Side-chain replacements in a minibinder against MntR

The target is the transcriptional regulator MntR from the PVC group.

Target sequence: MGDLSASQEDYLEAILRIQQEKGTVHAKEIADRLQVTRPSVTGALQMLDGEGMVHYAPYDVVTLSQKGIKVAEDVVRRHEALREFFVRILDVPADEATRAACAMEHALSPDILKRLIGFLKQSRKEGA

Starting binder sequence: RRFRRLFRAFADADDDDDQLEALADILRSALKDGLNPGVKKILIMIFAAFIDKHAKKNGNKAGMADLKEEIEELKAA

Here is the predicted structure of the unmutated complex.
């Protein structure tokens, strides 16, 4: 149940972001965004479908299940919090901050995320 | 400012060992120069979690043990 890999979390995040950008998600777009082969995407989507995270429908259409949405939204929250910390607090350039956040987001627990978000909110109020 | 070069090294790292070494360099740099205590606490918390996750994945590599000891020393400071 809680054994999704970092790679699987990356797929769920990508699907959510493409859906928000374009409305409909196809396997081809996932491959382009994640810079992976289409056979790799197909295999990953089949596994995620089997775990109840996505619906991999005919005509190459991909949607998130309710479980998949929850996971994807959590990954996005972790990513955005890390990126803000690196950019605004540590003055890291956006490109490096995004790549670092992608690498580290999978290690953040709910407790760490809560503390990070709280720190970022307080920092914004102080005008730091 | 000084984090640009160090974060670039982390972002460009091709394997786990290089990634962890880059994180250690970032941590050492951040803590040497008297970074704000609140920022330091958040940074240690994040990096410790990442290192712990990689320790479980990679077993008992010597470089991993050194990083863990360094994190514990920084927490105690």
């Amino acid at each position: 149940m809680g054994d999704l890999s970092a790679s699987q979390e990356d797929y769920l995040e990508a699907i959510l972001r493409i859906q928000q950008e374009k409305g409909t998600v196809h396997a081809k777009e996932i491959a382009d965004r994640l810079q992976v082969t289409r056979p790799s995407v197909t295999g990953a989507l089949q596994m995620l479908d089997g775990e109840g995270m996505v619906h991999y429908a005919p005509y190459d259409v991909v949607t998130l299940s309710q479980k998949g949405i929850k996971v994807a939204e959590d990954v996005v929250r972790r990513h955005e919090a890390l990126r803000e910390f690196f950019v605004r607090i540590l003055d890291v350039p956006a490109d490096e901050a995004t790549r670092a956040a992608c690498a580290m987001e999978h290690a953040l627990s709910p407790d760490i995320l809560k503390r990070l978000i709280g720190f970022l909110k307080q920092s914004r109020k102080e005008g730091a | 400012r000084r984090f640009r070069r160090l974060f670039r090294a982390f972002a460009d790292a091709d394997d786990d060992d290089d990634q962890l070494e880059a994180l250690a360099d970032i941590l050492r740099s951040a803590l040497k120069d008297g970074l704000n205590p609140g920022v330091k606490k958040i940074l240690i918390m994040i990096f410790a979690a990442f290192i712990d996750k990689h320790a479980k994945k990679n077993g008992n590599k010597a470089g991993m043990a050194d990083l863990k000891e360094e994190i514990e020393e920084l927490k105690a400071a």

All structures and binding outcomes here are computed predictions, and none comes from an experiment.

Arg1Ser/Phe3Tyr/Lys53Trp is expected to improve binding. In the binder's third helix, Trp53 gives up the lysine's hydrogen bond to the backbone of target His106 and rests against both His106 and Ala107. In the first helix, Tyr3 engages target Leu90, which phenylalanine only grazed, while Ser1 stays peripheral. Added nonpolar contact plausibly explains the gain. This variant becomes the template, the best design so far, on which further replacements are made.

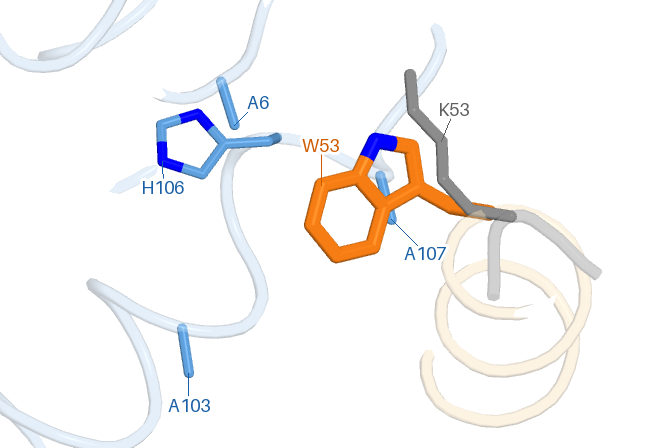
Lys53Trp beside target His106 and Ala107, with the old side chain gray, the new one orange and target residues blue. Here and below, any dashes link polar atoms that lie close in one sampled model; some don't hold up in repeat predictions, and the text doesn't count them.

Under Gln19Tyr/Met45Phe/Trp53Ile, predicted binding is far worse. No reliable complex emerges, so the new contacts are unknown. In the template, Gln19 skims target Ala103, Met45 meets target Ile112 and Arg115, and Trp53 covers target His106 and Ala107.

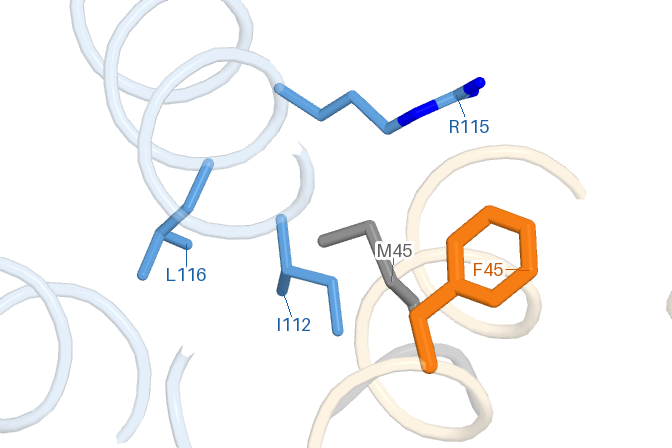
Met45Phe near target Ile112, Arg115 and Leu116.

The Tyr3Phe/Met45Leu/Ala48Ser variant is modelled as about as good a binder as the template, which is kept. Phe3 holds target Leu90, suggesting that the tyrosine hydroxyl is dispensable. Leu45 keeps target Arg115 but loses Ile112, and position 48 has no lasting target contact with either side chain.

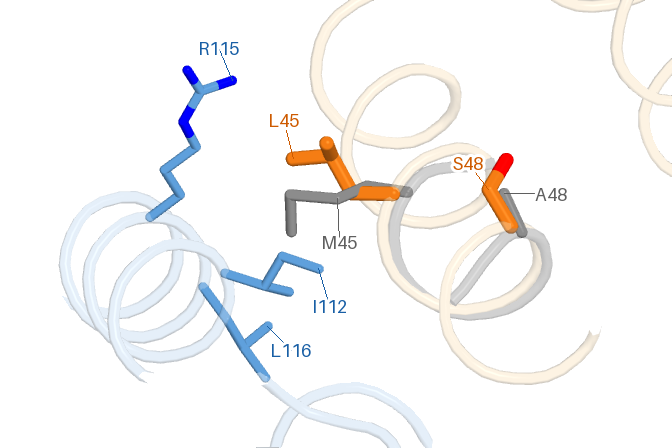
Min45Leu/Ala48Ser near target Ile112, Arg115 and Leu116.

Adding Ile46Arg/Phe47Tyr/Trp53Tyr should make binding much weaker. The variant has no dependable placement on the target. Template Ile46 sits among target Leu82, Phe85 and Leu116, and Phe47 meets target Met104. Burying a charge at position 46 is a likely cause, although the two tyrosines may contribute.

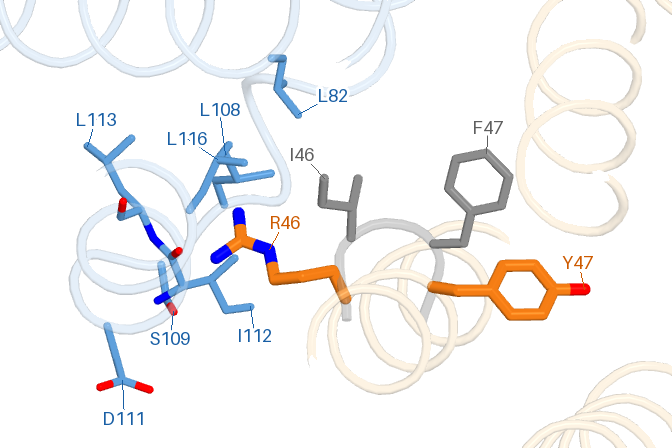
Ile46Arg/Phe47Tyr, laid onto the template's pose, near target Leu82, Ile112 and Leu116.

Predicted affinity for the Arg8Trp/Gly38Val/Leu43Trp variant goes down. Trp8 forfeits the salt bridge to target Glu96. Val38 gains target Phe119, and Trp43 spreads from target Phe85 to Phe86 and Met104, but binder Phe7 loses target Leu90 and binder Phe47 loses Met104. The bulky indole at 43 may displace neighbors that already fit.

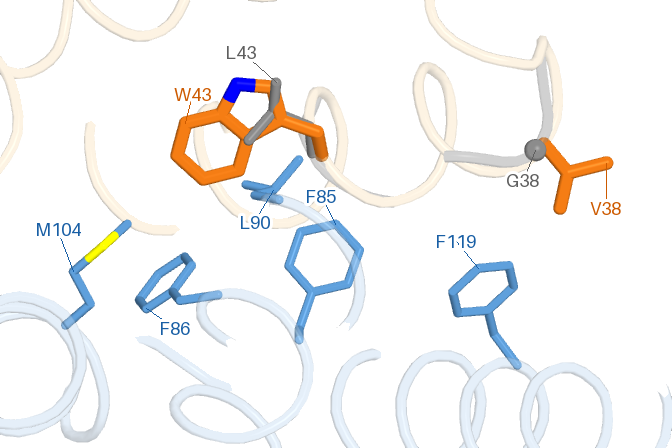
Leu43Trp/Gly38Val among target Phe85, Phe86, Met104 and Phe119.

Next to the template, the Asp12Glu/Val39Ile/Phe50Asp variant is predicted to bind worse. Glu12 loses the salt bridge to target Arg99, while Ile39 adds target Phe119 to its contacts with Phe85 and Ile89. Asp50 still lies against target Met104 and Ala107, but a carboxylate is probably a poor substitute for an aromatic ring on this nonpolar surface.

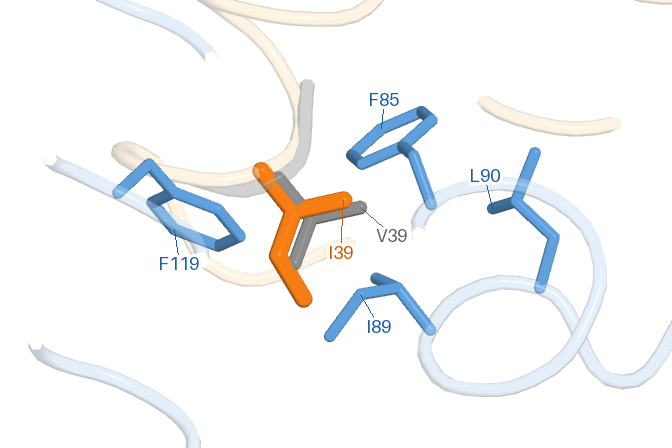
Val39Ile beside target Phe85, Ile89 and Phe119.

Phe10Gln/Phe47Leu/Phe50His is expected to weaken binding. All three phenylalanines converge on target Met104. Gln10 keeps that contact but loses target Ala100 and Ala103, Leu47 hardly reaches the methionine, and His50 loses target Ala107. Smaller or more polar side chains appear to cover this helix less well.

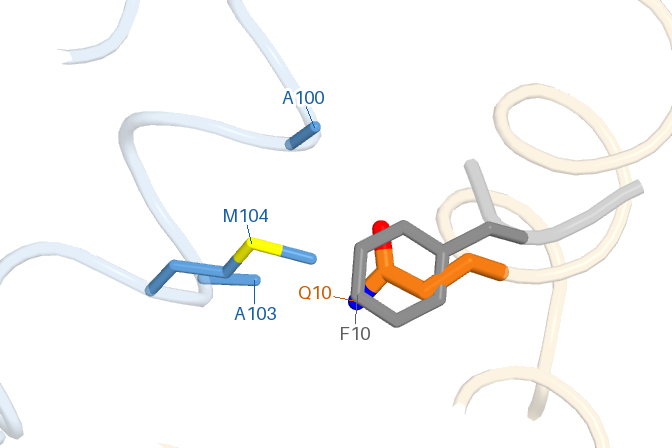
Phe10Gln facing target Ala100, Ala103 and Met104.

Under Phe10Ile/Ile42Met/Ile46Leu, computed binding is worse. Ile10 only brushes target Ala100 and Ala103 and no longer meets Met104. Met42 adds target Arg115 and Leu116 to Phe85 and Phe119, and Leu46 keeps the partners of isoleucine. The contacts point to position 10, where nonpolar character alone seems insufficient without the ring's reach.

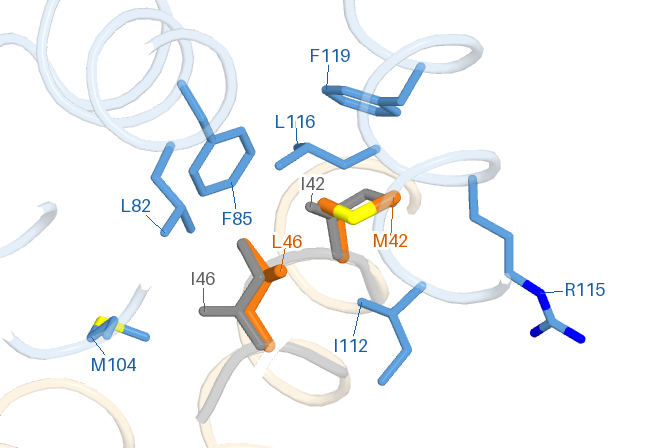
Ile46Leu/Ile42Met among target Leu82, Phe85, Leu116 and Phe119.

The Phe7Tyr/Gln19Phe/Val39Arg variant is modelled as a much worse binder than the template. Its position on the target is unresolved. Template Phe7 is surrounded by target Phe86, Leu90, Val92 and Ala100, and Val39 lies against target Phe85 and Ile89. A hydroxyl and a charge probably suit these nonpolar sites poorly, though Phe19 may also matter.

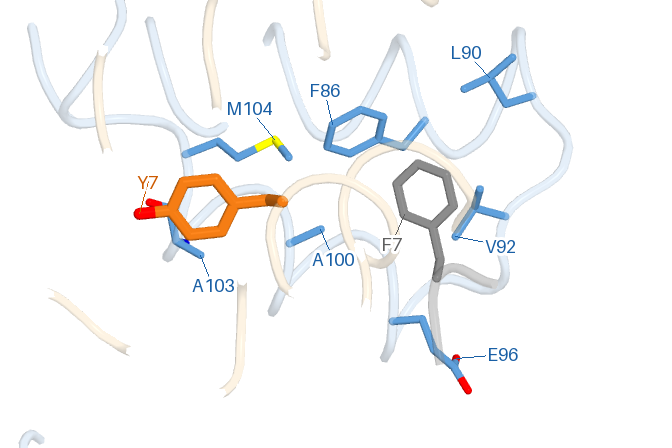
Phe7Tyr, laid onto the template's pose, among target Phe86, Leu90, Val92 and Ala100.

Adding Ser1Gln/Asp12Trp/Met45Phe should make little difference to binding, and the template stays. Gln1 remains marginal. Trp12 trades the salt bridge for packing against target Arg99, whose hydrogen bond to the backbone of binder Ala11, present in the starting design, returns. Phe45 retains target Arg115 without Ile112. Its tolerance here suggests that it does not alone explain the Gln19Tyr/Met45Phe/Trp53Ile result.

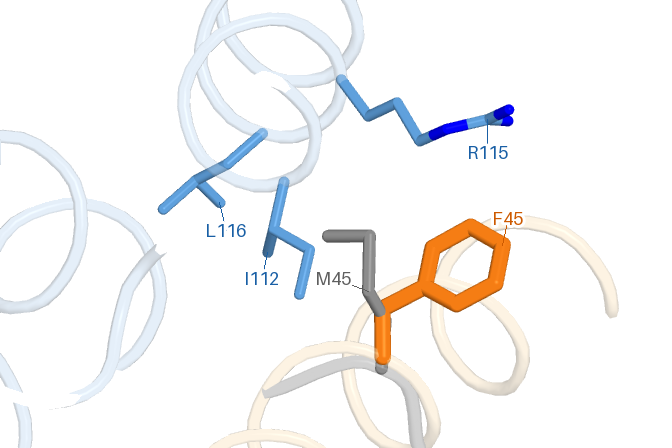
Met45Phe alongside target Ile112, Arg115 and Leu116.

Predicted affinity for the Asp18Gln/Leu43Phe/Trp53Met variant goes up. Phe43 meets target Leu90 where leucine met Phe85, while binder Phe47 gains target Phe86 and binder Ala49 gains target Ala107. Met53 preserves contact with target His106 and Ala107, so this site needs no ring, and Gln18 stays off the interface. A better fit of the third helix is plausible, though no single replacement can be credited. This variant becomes the template.

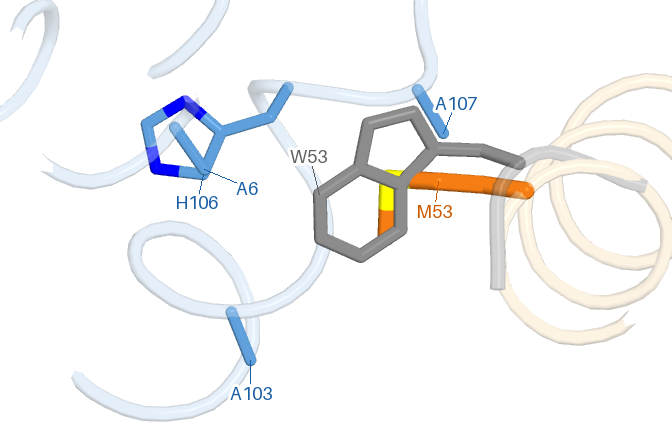
Trp53Met beside target His106 and Ala107.

Next to the template, the Leu35Trp/Ile42Phe/Phe43Val variant is predicted to bind far worse. Trp35, in a loop, makes no stable target contact. Phe42 adds target Arg115 and Leu116, but Val43 falls back from target Leu90 to Phe85. Binder Val39, Met45 and Phe47 lose target Phe85, Arg115 and Phe86, respectively. Shifting bulk from position 43 to 42 may unseat the helix.

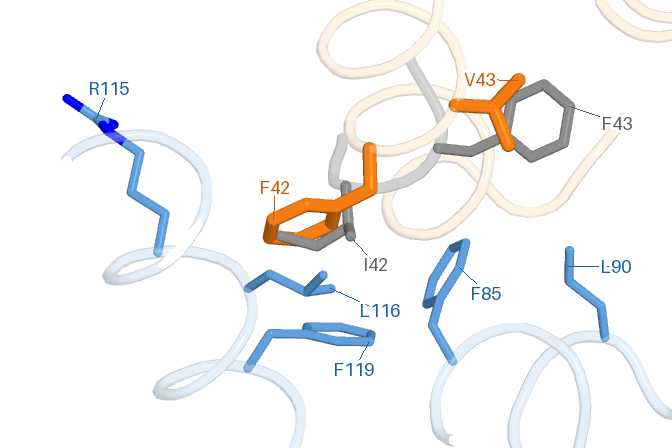
Ile42Phe/Phe43Val among target Phe85, Leu90, Leu116 and Phe119.

Gln19Asn/Ala49Ile/Phe50Trp is expected to weaken binding greatly. No trustworthy complex is obtained. Template Ala49 and Phe50 both abut target Ala107, so enlarging them together may cause crowding. However, every variant altering Gln19 has lost a defined pose, which its faint contact with target Ala103 does not explain.

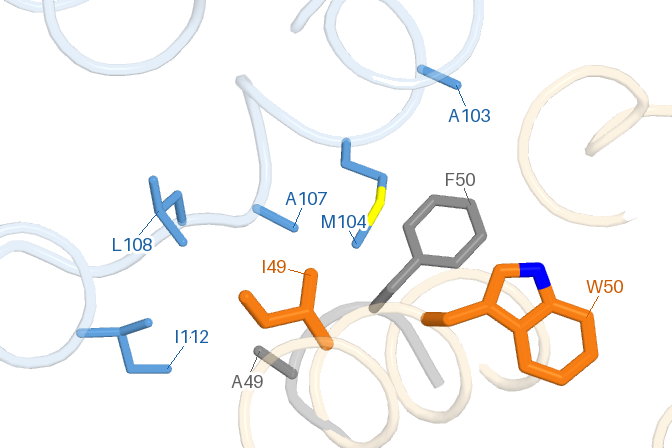
Ala49Ile/Phe50Trp near target Met104, Ala107 and Ile112.

Under Arg4Lys/Ile42Leu/Phe50Tyr, predicted binding is essentially unaffected, and the template is retained. Lys4 lies against target Pro93 as arginine did. Leu42 extends to target Arg115 and Leu116, and Tyr50 adds target Ala103 to Met104 and Ala107. These conservative replacements widen the contact without an evident benefit.

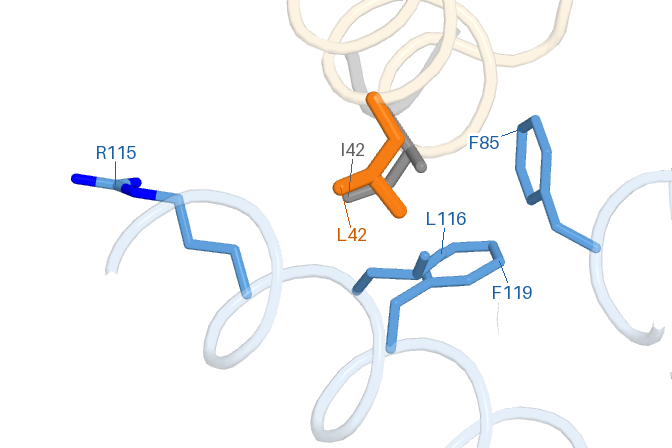
Ile42Leu among target Phe85, Arg115, Leu116 and Phe119.

The Arg8Lys/Ala11Ile/Phe50Tyr variant is modelled as roughly equal to the template in binding and is not carried forward. Lys8 loses the salt bridge to target Glu96, but also sheds an approach to the like-charged target Arg99. Ile11 adds target Glu96 and Ala100, binder Phe10 loses target Ala103, and Tyr50 keeps the ring's contacts. Gains and losses may cancel.

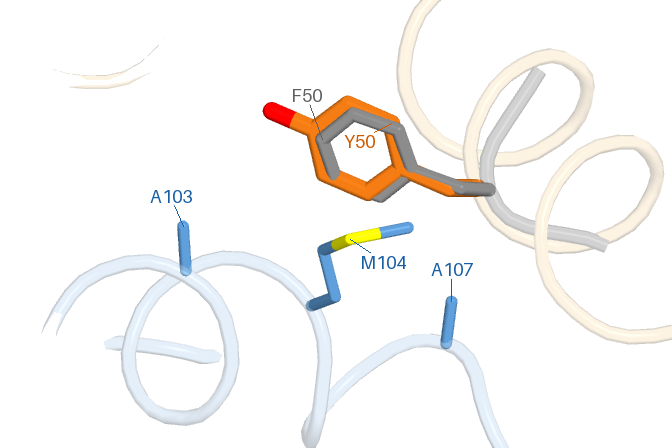
Phe50Tyr facing target Ala103, Met104 and Ala107.

Adding Phe10Tyr/Met45Tyr/Ile46Leu should make binding much weaker. Tyr10 keeps target Ala103 but loses Ala100 and Met104, Tyr45 only skims target Ile112 and Arg115, and Leu46 exchanges target Leu116 for Leu108. Binder Asp12 loses its salt bridge, and binder Lys41 approaches the like-charged target Arg115. The interface appears to shift, perhaps because the hydroxyl at position 10 fits poorly.

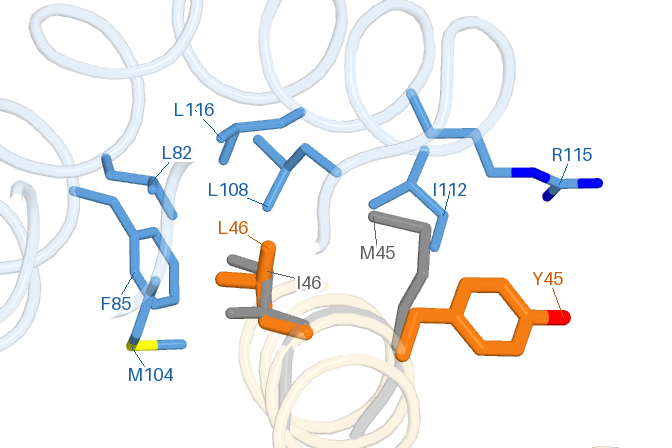
Ile46Leu/Met45Tyr among target Leu82, Phe85, Ile112 and Arg115.

The best design overall carries Arg1Ser/Phe3Tyr/Asp18Gln/Leu43Phe/Lys53Met relative to the start. It is predicted to bind far better than the starting design, with a confidently modelled interface.

Final binder sequence: SRYRRLFRAFADADDDDQQLEALADILRSALKDGLNPGVKKIFIMIFAAFIDMHAKKNGNKAGMADLKEEIEELKAA

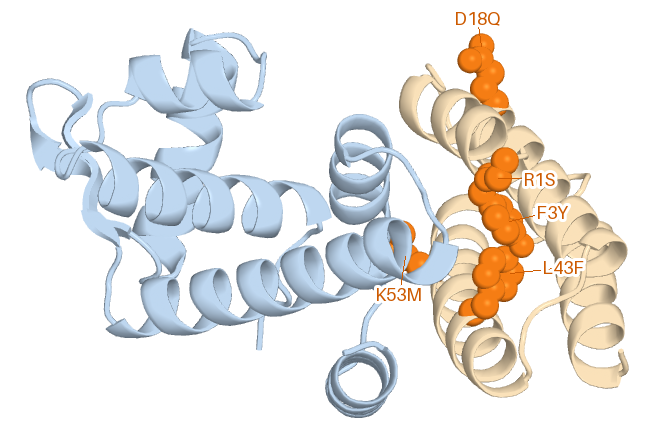
The final complex, with the target pale blue, the binder pale orange and side chains that differ from the start as orange spheres.

The predictions favor a largely nonpolar face formed by the binder's first and third helices, although replacements made in groups leave individual preferences inferred. Phenylalanines at binder positions 7, 10 and 47 cover target Phe86, Leu90, Ala100 and Met104. Position 43 does best with phenylalanine, and position 50 accepts phenylalanine or tyrosine against target Met104 and Ala107. Aliphatic side chains suit the patch around target Phe85: valine at binder position 39, isoleucine or leucine at 42, and isoleucine at 46. Methionine or tryptophan at 53 covers target His106 and Ala107, and an aromatic ring at 3 meets target Leu90.

The rim is more permissive. Binder position 45 accepts methionine, leucine or phenylalanine, and the salt bridges from binder Arg8 and Asp12 to target Glu96 and Arg99 can each be lost when nearby packing increases. The predictions disfavor charges at binder positions 39, 46 and 50, substitutes for Phe7 or Phe10, valine or tryptophan at 43, and joint enlargement of 49 and 50, and they give reason to leave Gln19 alone.